The target, bacterial ribosome hibernation promoting factor: MDIKIQALHFDASEKLREFIQKKVIKLEKYSDDILSADIILKVVKPETSNNKDASIKLNVKNDELYANKTAESFEEAIDLCSEALEKQLIKYKEKVQPK

The starting design, a 78-residue minibinder: QILTPEDADAMEAFLEAQGVEENVRTGLLFIFYEAGSAEEAEAQVQRLLARLPDDERRHVRRIAREMLRFHRRKERQQ

Computed backbone of the complex, before any changes:
Amino acid sequence: MDIKIQALHFDASEKLREFIQKKVIKLEKYSDDILSADIILKVVKPETSNNKDASIKLNVKNDELYANKTAESFEEAIDLCSEALEKQLIKYKEKVQPK
Amino acid sequence: QILTPEDADAMEAFLEAQGVEENVRTGLLFIFYEAGSAEEAEAQVQRLLARLPDDERRHVRRIAREMLRFHRRKERQQ
Repeated sequence: MDIKIQALHFDASEKLREFIQKKVIKLEKYSDDILSADIILKVVKPETSNNKDASIKLNVKNDELYANKTAESFEEAIDLCSEALEKQLIKYKEKVQPK
Repeated sequence: QILTPEDADAMEAFLEAQGVEENVRTGLLFIFYEAGSAEEAEAQVQRLLARLPDDERRHVRRIAREMLRFHRRKERQQ
């Protein structure tokens, strides 16, 4: 799986990039059809709390799956996106492999 | 890259104000922020629209038309 990370208005640290890559690659256990993941990180509503925004697009064989979450940290936002994408991957798998 | 991060912020605010569903907003954000031309963006919009229910598709098509106009304007400023 190819993983592309873009941070808007800042440079994401190597540690954050590594965390995201490790977290996103684990989604492959829910589907063999994942081709790539694109991630956008940004701070929304500067001067507020709970303003770390993460968006993930999963490119799968027959679809594109999206998640967007805001949290106190980018790591938490990515965790929330991963949870949302797990549910979507389960539904996607049911569509392409009917009983 | 045609759009700036500030343009992405403005687009997201516009989409939220239009009542666009979160997953569709995220998809449109990726399309327009990453597109190297309005032609590329339009092609991806058509694929996204094809996956939407009919009632949502009509709503999103109108909104995407405005976003395409904005993208073309930014291109001409390049």

The site lies across the target's β-strands. Target residues L8, I40 and Y66 offer nonpolar surface, among the basic K4, K42 and K57, the acidic D38, D63 and E64, and the polar Q6, S55 and N68, with H9 in an adjoining loop. The binder meets this face with three helices. All structures and outcomes here are computed predictions, and real binding may differ.

What does P5→N/E6→L do in the binder's first helix, where P5 rests on target L8 and H9, and E6 also lies against H9?

Predicted affinity decreases relative to the starting design. The variant has no reliable placement, so its new contacts are unknown. Losing either the proline ring or the acidic side chain may disturb the fit around target H9.

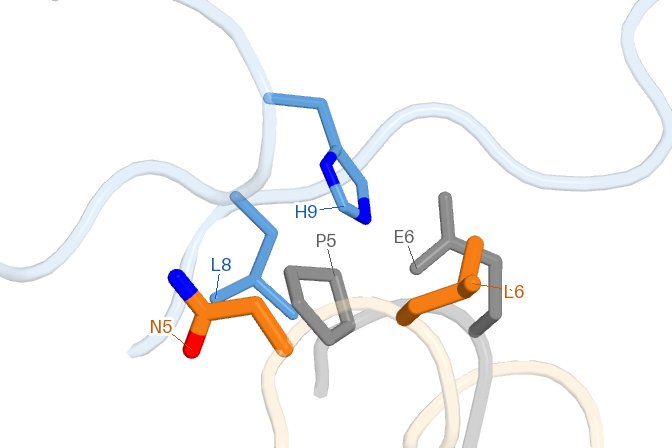
P5→N/E6→L beside target L8 and H9, with old side chains gray, new ones orange and target residues blue. Throughout, dashed lines are the polar contacts of just the one model drawn; a bond that most other predictions lack is treated as absent in the text.

What if E6→L, next to target H9, is paired instead with G27→S, at a second-helix glycine that grazes target Y66?

The modelled interaction gets weaker, and the binder's position is uncertain. E6→L is common to both variants so far, which makes it a suspect, though the serine could also contribute.

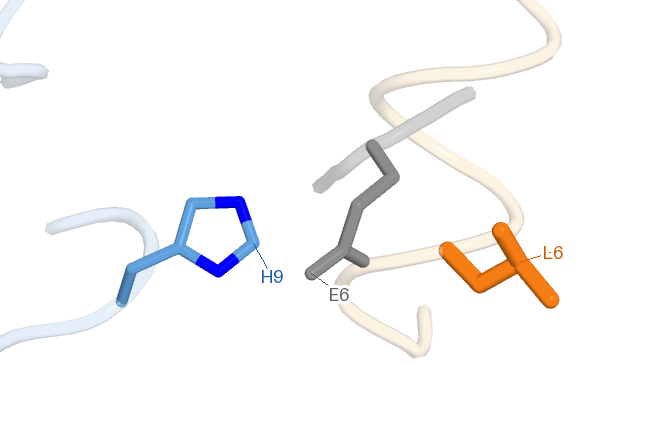
E6→L beside target H9.

How does the binder respond to E16→I/E21→D, at glutamates in the first helix and following loop that have no lasting contact with the target?

Predicted affinity stays about the same, and the substitutions are not kept. Neither new residue engages the target steadily, which probably explains the indifference.

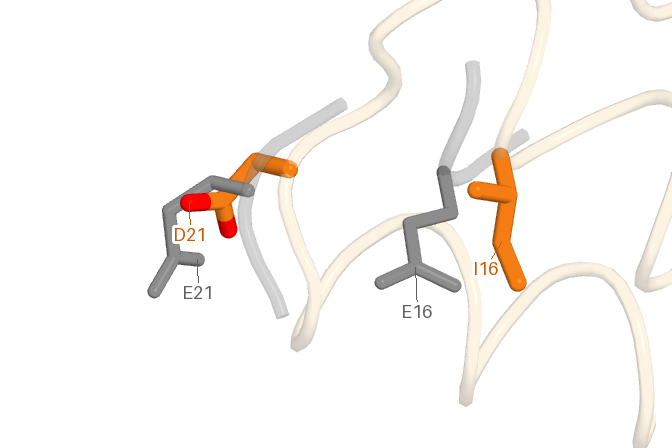
E16→I/E21→D, with no target residue near enough to be drawn.

What about E6→S/N23→M, which shortens the residue against target H9 and replaces a second-helix asparagine brushing target Y66, A67 and Q88?

This pair weakens the modelled interaction and yields no dependable arrangement, so the starting design stands. Every variant that removes the charge at binder position 6 has lost ground, although each carries a second substitution.

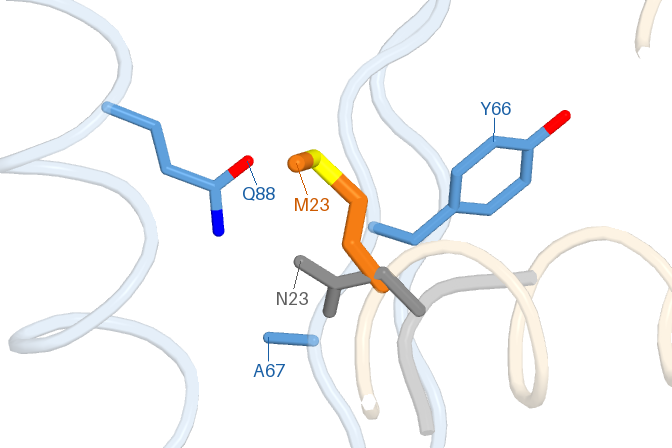
N23→M near target Y66, A67 and Q88.

What comes of A8→Y/E34→D? In the first helix, A8 only just reaches target L8. In the second, E34 hydrogen-bonds to target Q6 and forms a salt bridge with target K57, close to the target's like-charged D38.

Predicted affinity increases greatly, making this the best design so far. Y8 lies across target L8, I40 and K42. D34 keeps the bond to target Q6 and remains near D38, but its salt bridge moves to target K4. Binder Y33 also settles against target Q6. The large ring plausibly covers nonpolar surface that alanine leaves open, though the two substitutions cannot be credited separately.

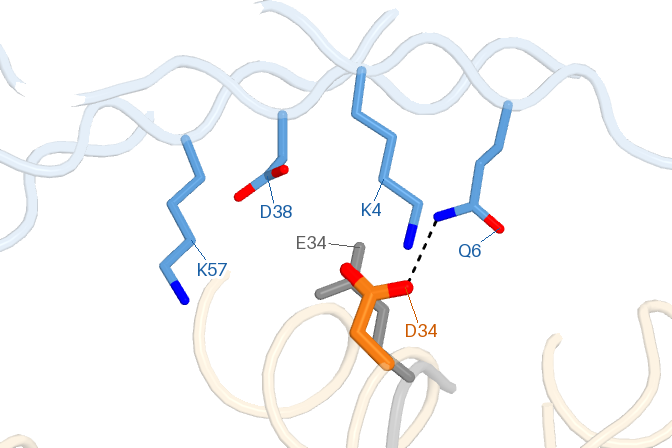
E34→D among target K4, Q6, D38 and K57.

With both carried forward, what does Y8→F/D34→T do, removing the hydroxyl from the ring on target L8, I40 and K42, and the carboxylate that meets target K4 and Q6?

The modelled interaction gets much weaker. F8 retains target L8 and I40 but loses K42, while T34 trades its predecessor's partners for a hydrogen bond to target K57. Binder Y33 gains contact with target I40, and binder E12 no longer sits close to the target's like-charged D53, but these changes apparently cannot make up for the losses.

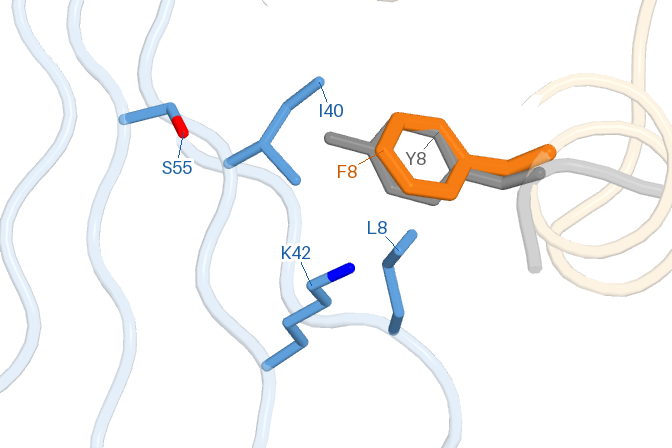
Y8→F with target L8, I40, K42 and S55.

How does E6→D/Y8→M fare, with a shorter acid beside target H9 and a flexible chain replacing the ring on target L8, I40 and K42?

Predicted affinity decreases sharply, and the binder cannot be placed with confidence. Methionine is hydrophobic but lacks tyrosine's flat face and hydroxyl, which this patch may favor.

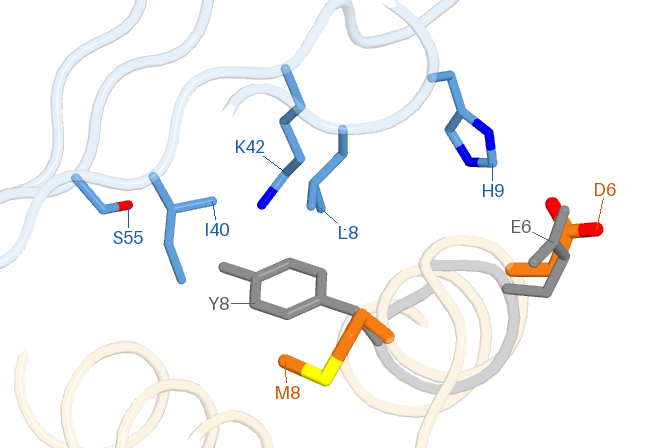
E6→D/Y8→M near target L8, H9, I40, K42 and S55.

What happens with P5→A/E12→K, changing the proline on target L8 and H9 and the first-helix glutamate that forms a salt bridge with target K42, near target D53?

The modelled interaction is weaker than in the best design so far. A5 touches the same residues as proline, while K12 only skims target K42, D53 and N68. The lost salt bridge is the likelier cause, since a positive side chain now faces a target lysine.

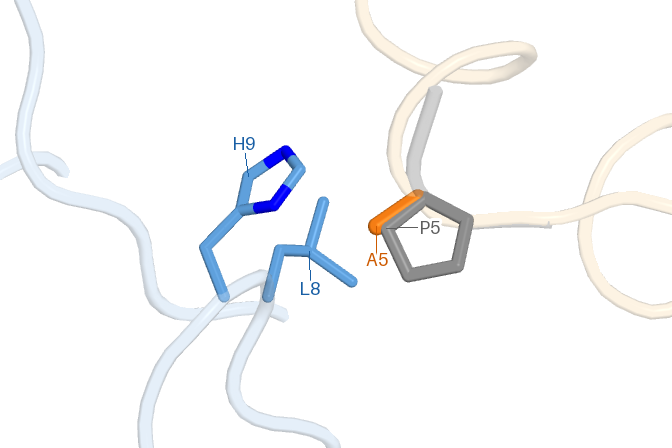
P5→A beside target L8 and H9.

And Y8→F/E12→R, which alters the ring on target L8, I40 and K42 along with the glutamate paired with that same lysine?

There is a large decrease in predicted affinity. F8 keeps the tyrosine's packing partners, R12 forms a salt bridge with target D53, and binder E22 leans on target N68. However, the bridge to target K42 is gone, as is the one from binder D34 to target K4. One new ion pair seems a poor exchange, and the missing hydroxyl may matter too.

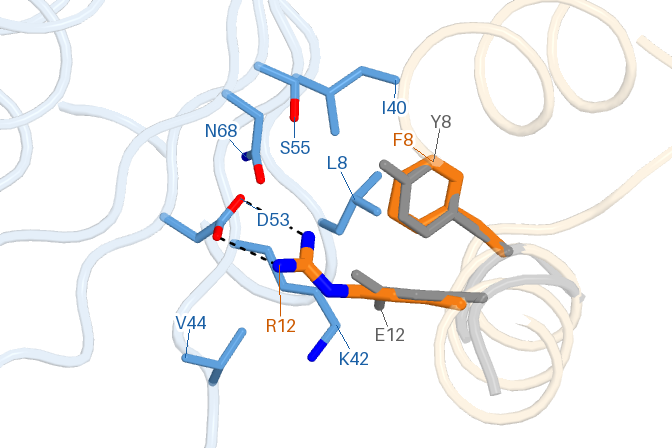
Y8→F/E12→R with target L8, I40, K42, V44, D53, S55 and N68.

Where does Y8→M/R51→T lead? Y8 covers target L8, I40 and K42, while R51, in the third helix, forms salt bridges with target D63 and E64.

It leads to a far weaker modelled interaction, without a trustworthy structure of the complex. Threonine has neither the reach nor the charge of arginine, so the variant probably gives up ion pairs as well as aromatic packing.

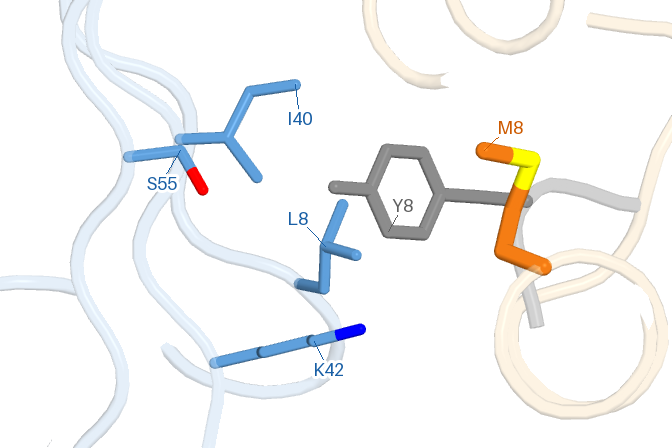
Y8→M near target L8, I40, K42 and S55.

What is the effect of G27→Y/R51→Y, placing tyrosines where glycine grazes target Y66 and arginine pairs with target D63 and E64?

Predicted affinity decreases steeply, and no clear binding arrangement emerges. A bulky ring may not fit at binder position 27, and a neutral one at 51 cannot complement the acidic pair's charge.

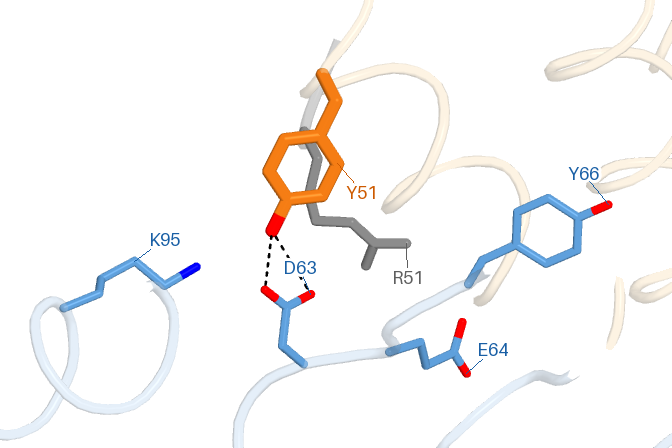
R51→Y near target D63, E64, Y66 and K95.

What does Y8→G/F30→Y bring? It removes the side chain on target L8, I40 and K42, and adds a hydroxyl to the second-helix ring seated among target D38, I40, S55, I56, K57 and Y66.

The modelled interaction becomes much weaker, leaving the new contacts unresolved. Glycine offers little packing and tends to destabilize helices, while a hydroxyl in F30's close surroundings may be hard to accommodate. Either could account for the result.

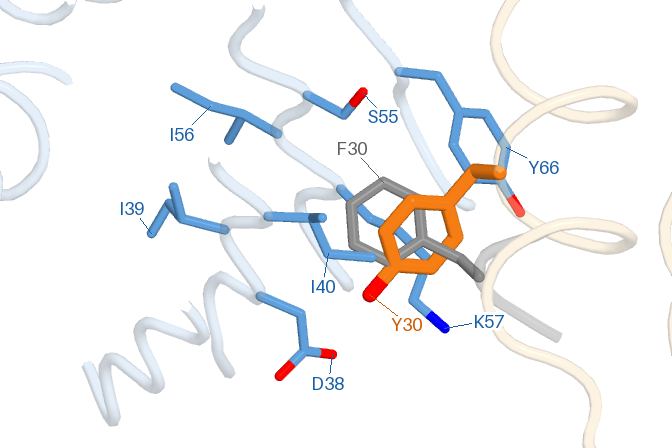
F30→Y among target D38, I39, I40, S55, I56, K57 and Y66.

How about Y8→R/E22→D, putting a charge in place of the ring on target L8, I40 and K42, and shortening a second-helix glutamate in faint contact with target N68?

Predicted affinity decreases greatly, and the binder's placement is unreliable. Arginine would bring positive charge to nonpolar residues and a lysine, a plausible mismatch.

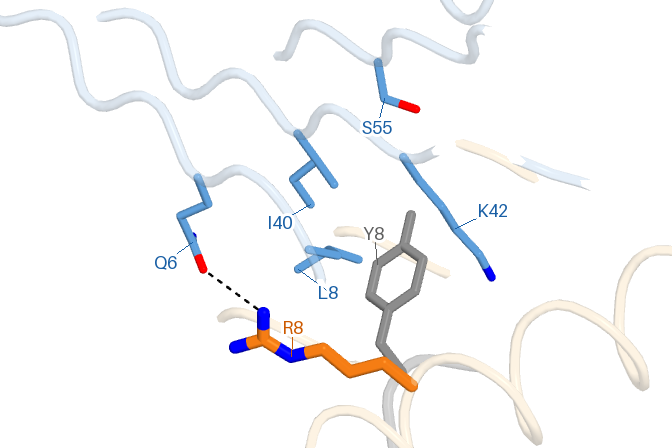
Y8→R near target Q6, L8, I40, K42 and S55.

What follows from P5→L/F30→Y, which changes the proline on target L8 and H9 and the central ring against target I40, Y66 and their neighbors?

The result is a much weaker modelled interaction with no settled geometry. Both variants containing F30→Y fare badly, this one with binder Y8 intact. That suggests the hydroxyl is unwelcome, although leucine at position 5 may share the blame.

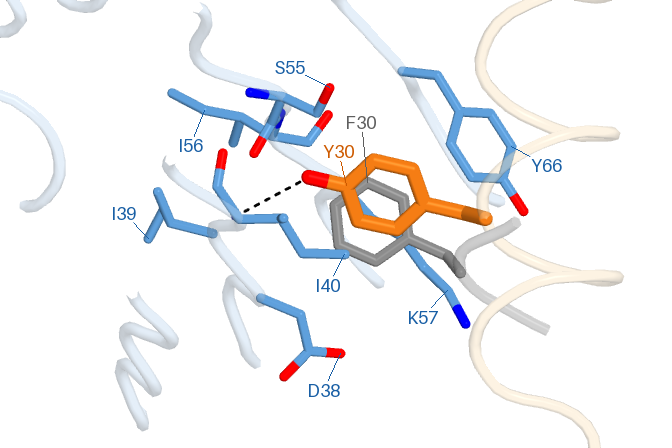
F30→Y with target D38, I39, I40, S55, I56, K57 and Y66.

What does E6→D/G27→A do, shortening the acid against target H9 and adding a methyl group where glycine grazes target Y66?

The modelled interaction gets stronger, and both substitutions join the best design so far. A27 now rests against target Y66, while D6 only brushes target H9, and binder E12 is no longer close to target D53. Alanine may fill a small gap and steady its helix. The result also suggests that methionine was the main liability in E6→D/Y8→M.

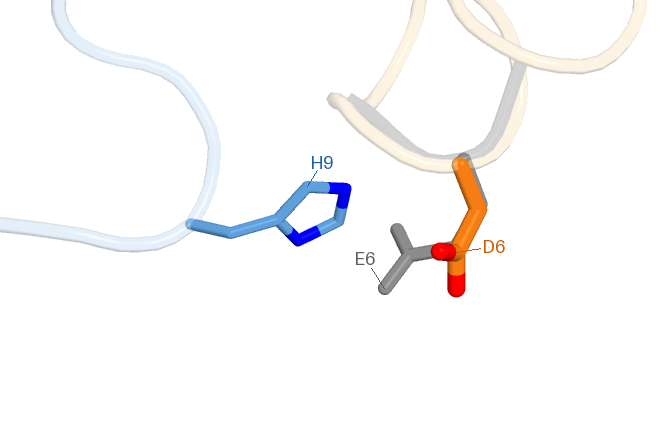
E6→D beside target H9.

On this new background, how does P5→A/E12→K behave, with P5 still on target L8 and H9 and E12 still paired with target K42?

Predicted affinity decreases by a wide margin. A5 preserves the proline's contacts, and K12 finds a salt bridge with target D53 and a hydrogen bond to target N68. Binder E22 bonds to the backbone of that asparagine, while binder Y33 leaves target Q6. As with arginine at position 12, new polar contacts do not appear to replace the pairing with target K42.

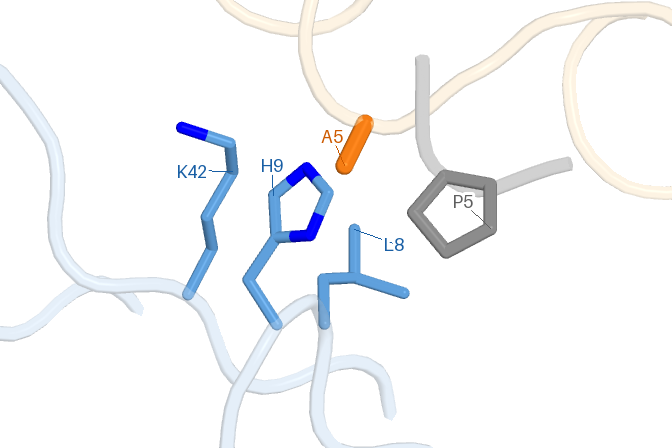
P5→A near target L8, H9 and K42.

What about A27→Y/R51→Y, replacing the alanine on target Y66 and the arginine bridging target D63 and E64?

The modelled interaction gets far weaker, and the complex is too uncertain to show contacts. This echoes the earlier tyrosine pair, with crowding at binder position 27 and lost charge at 51 both still possible explanations.

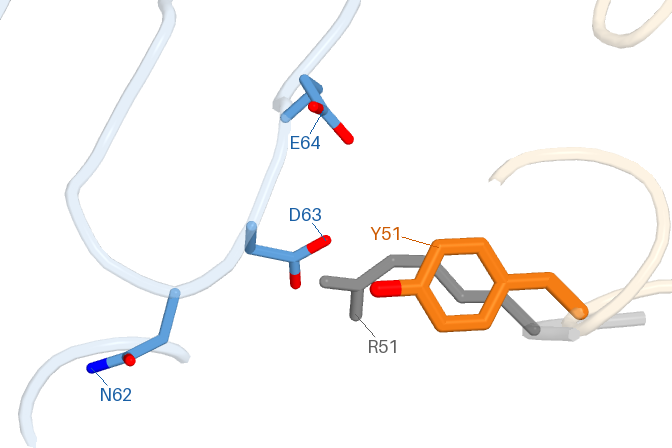
R51→Y near target N62, D63 and E64.

What results from E21→D/D34→N? Loop residue E21 has no steady partner on the target, whereas D34 pairs with target K4, hydrogen-bonds to target Q6 and sits near the target's acidic D38.

Predicted affinity increases, and both substitutions are kept. N34 retains the bond to target Q6, giving up the salt bridge but also the repulsion from target D38. Binder Q1 gains its own hydrogen bond to target Q6. D21 makes no lasting contact and earlier appeared in a variant that changed little, so the neutral amide is the likelier source of the gain.

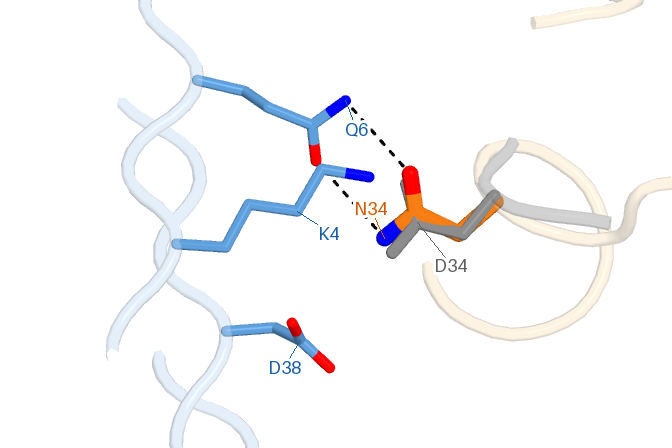
D34→N among target K4, Q6 and D38.

The best design overall carries E6→D/A8→Y/E21→D/G27→A/E34→N, with a confidently modelled interface and much higher predicted affinity than the start.

Its sequence: QILTPDDYDAMEAFLEAQGVDENVRTALLFIFYNAGSAEEAEAQVQRLLARLPDDERRHVRRIAREMLRFHRRKERQQ

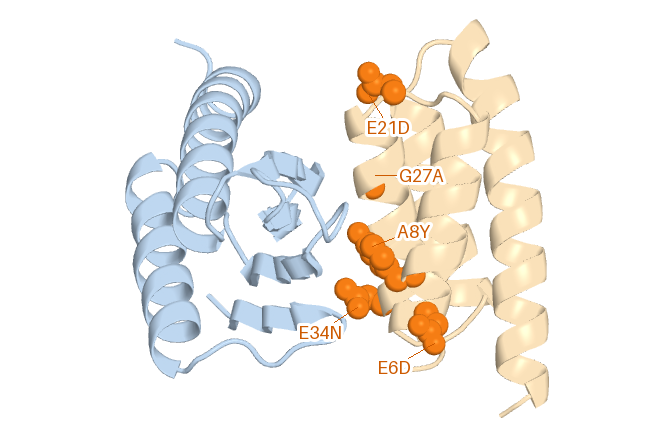
The final complex, with the target pale blue, the binder pale orange and side chains that differ from the start as orange spheres.

What, then, does this target want from a binder?

The predictions favor aromatic packing across the strands: tyrosine at binder position 8 over target L8, I40 and K42, and phenylalanine at 30 among target I40, K57 and Y66. Binder P5 and Y33 add packing around target L8, while binder T26 and a small alanine at 27 meet target Y66.

Around that core, they favor matched polar groups. Binder D9 and E12 pair with target K42, binder R47 with target E64, and binder R51 with target D63 and E64. Binder Q44 hydrogen-bonds to target K57, and binder Q1 and a neutral asparagine at 34 to target Q6. An acid also appears preferable at position 6, although its light contact does not explain why.

Since the substitutions came in pairs, each individual preference is an inference. With that caution, the predictions argue against replacing binder Y8, even with phenylalanine, adding a hydroxyl to F30, putting a positive charge at 12, placing a bulky ring at 27, or giving up P5 or R51.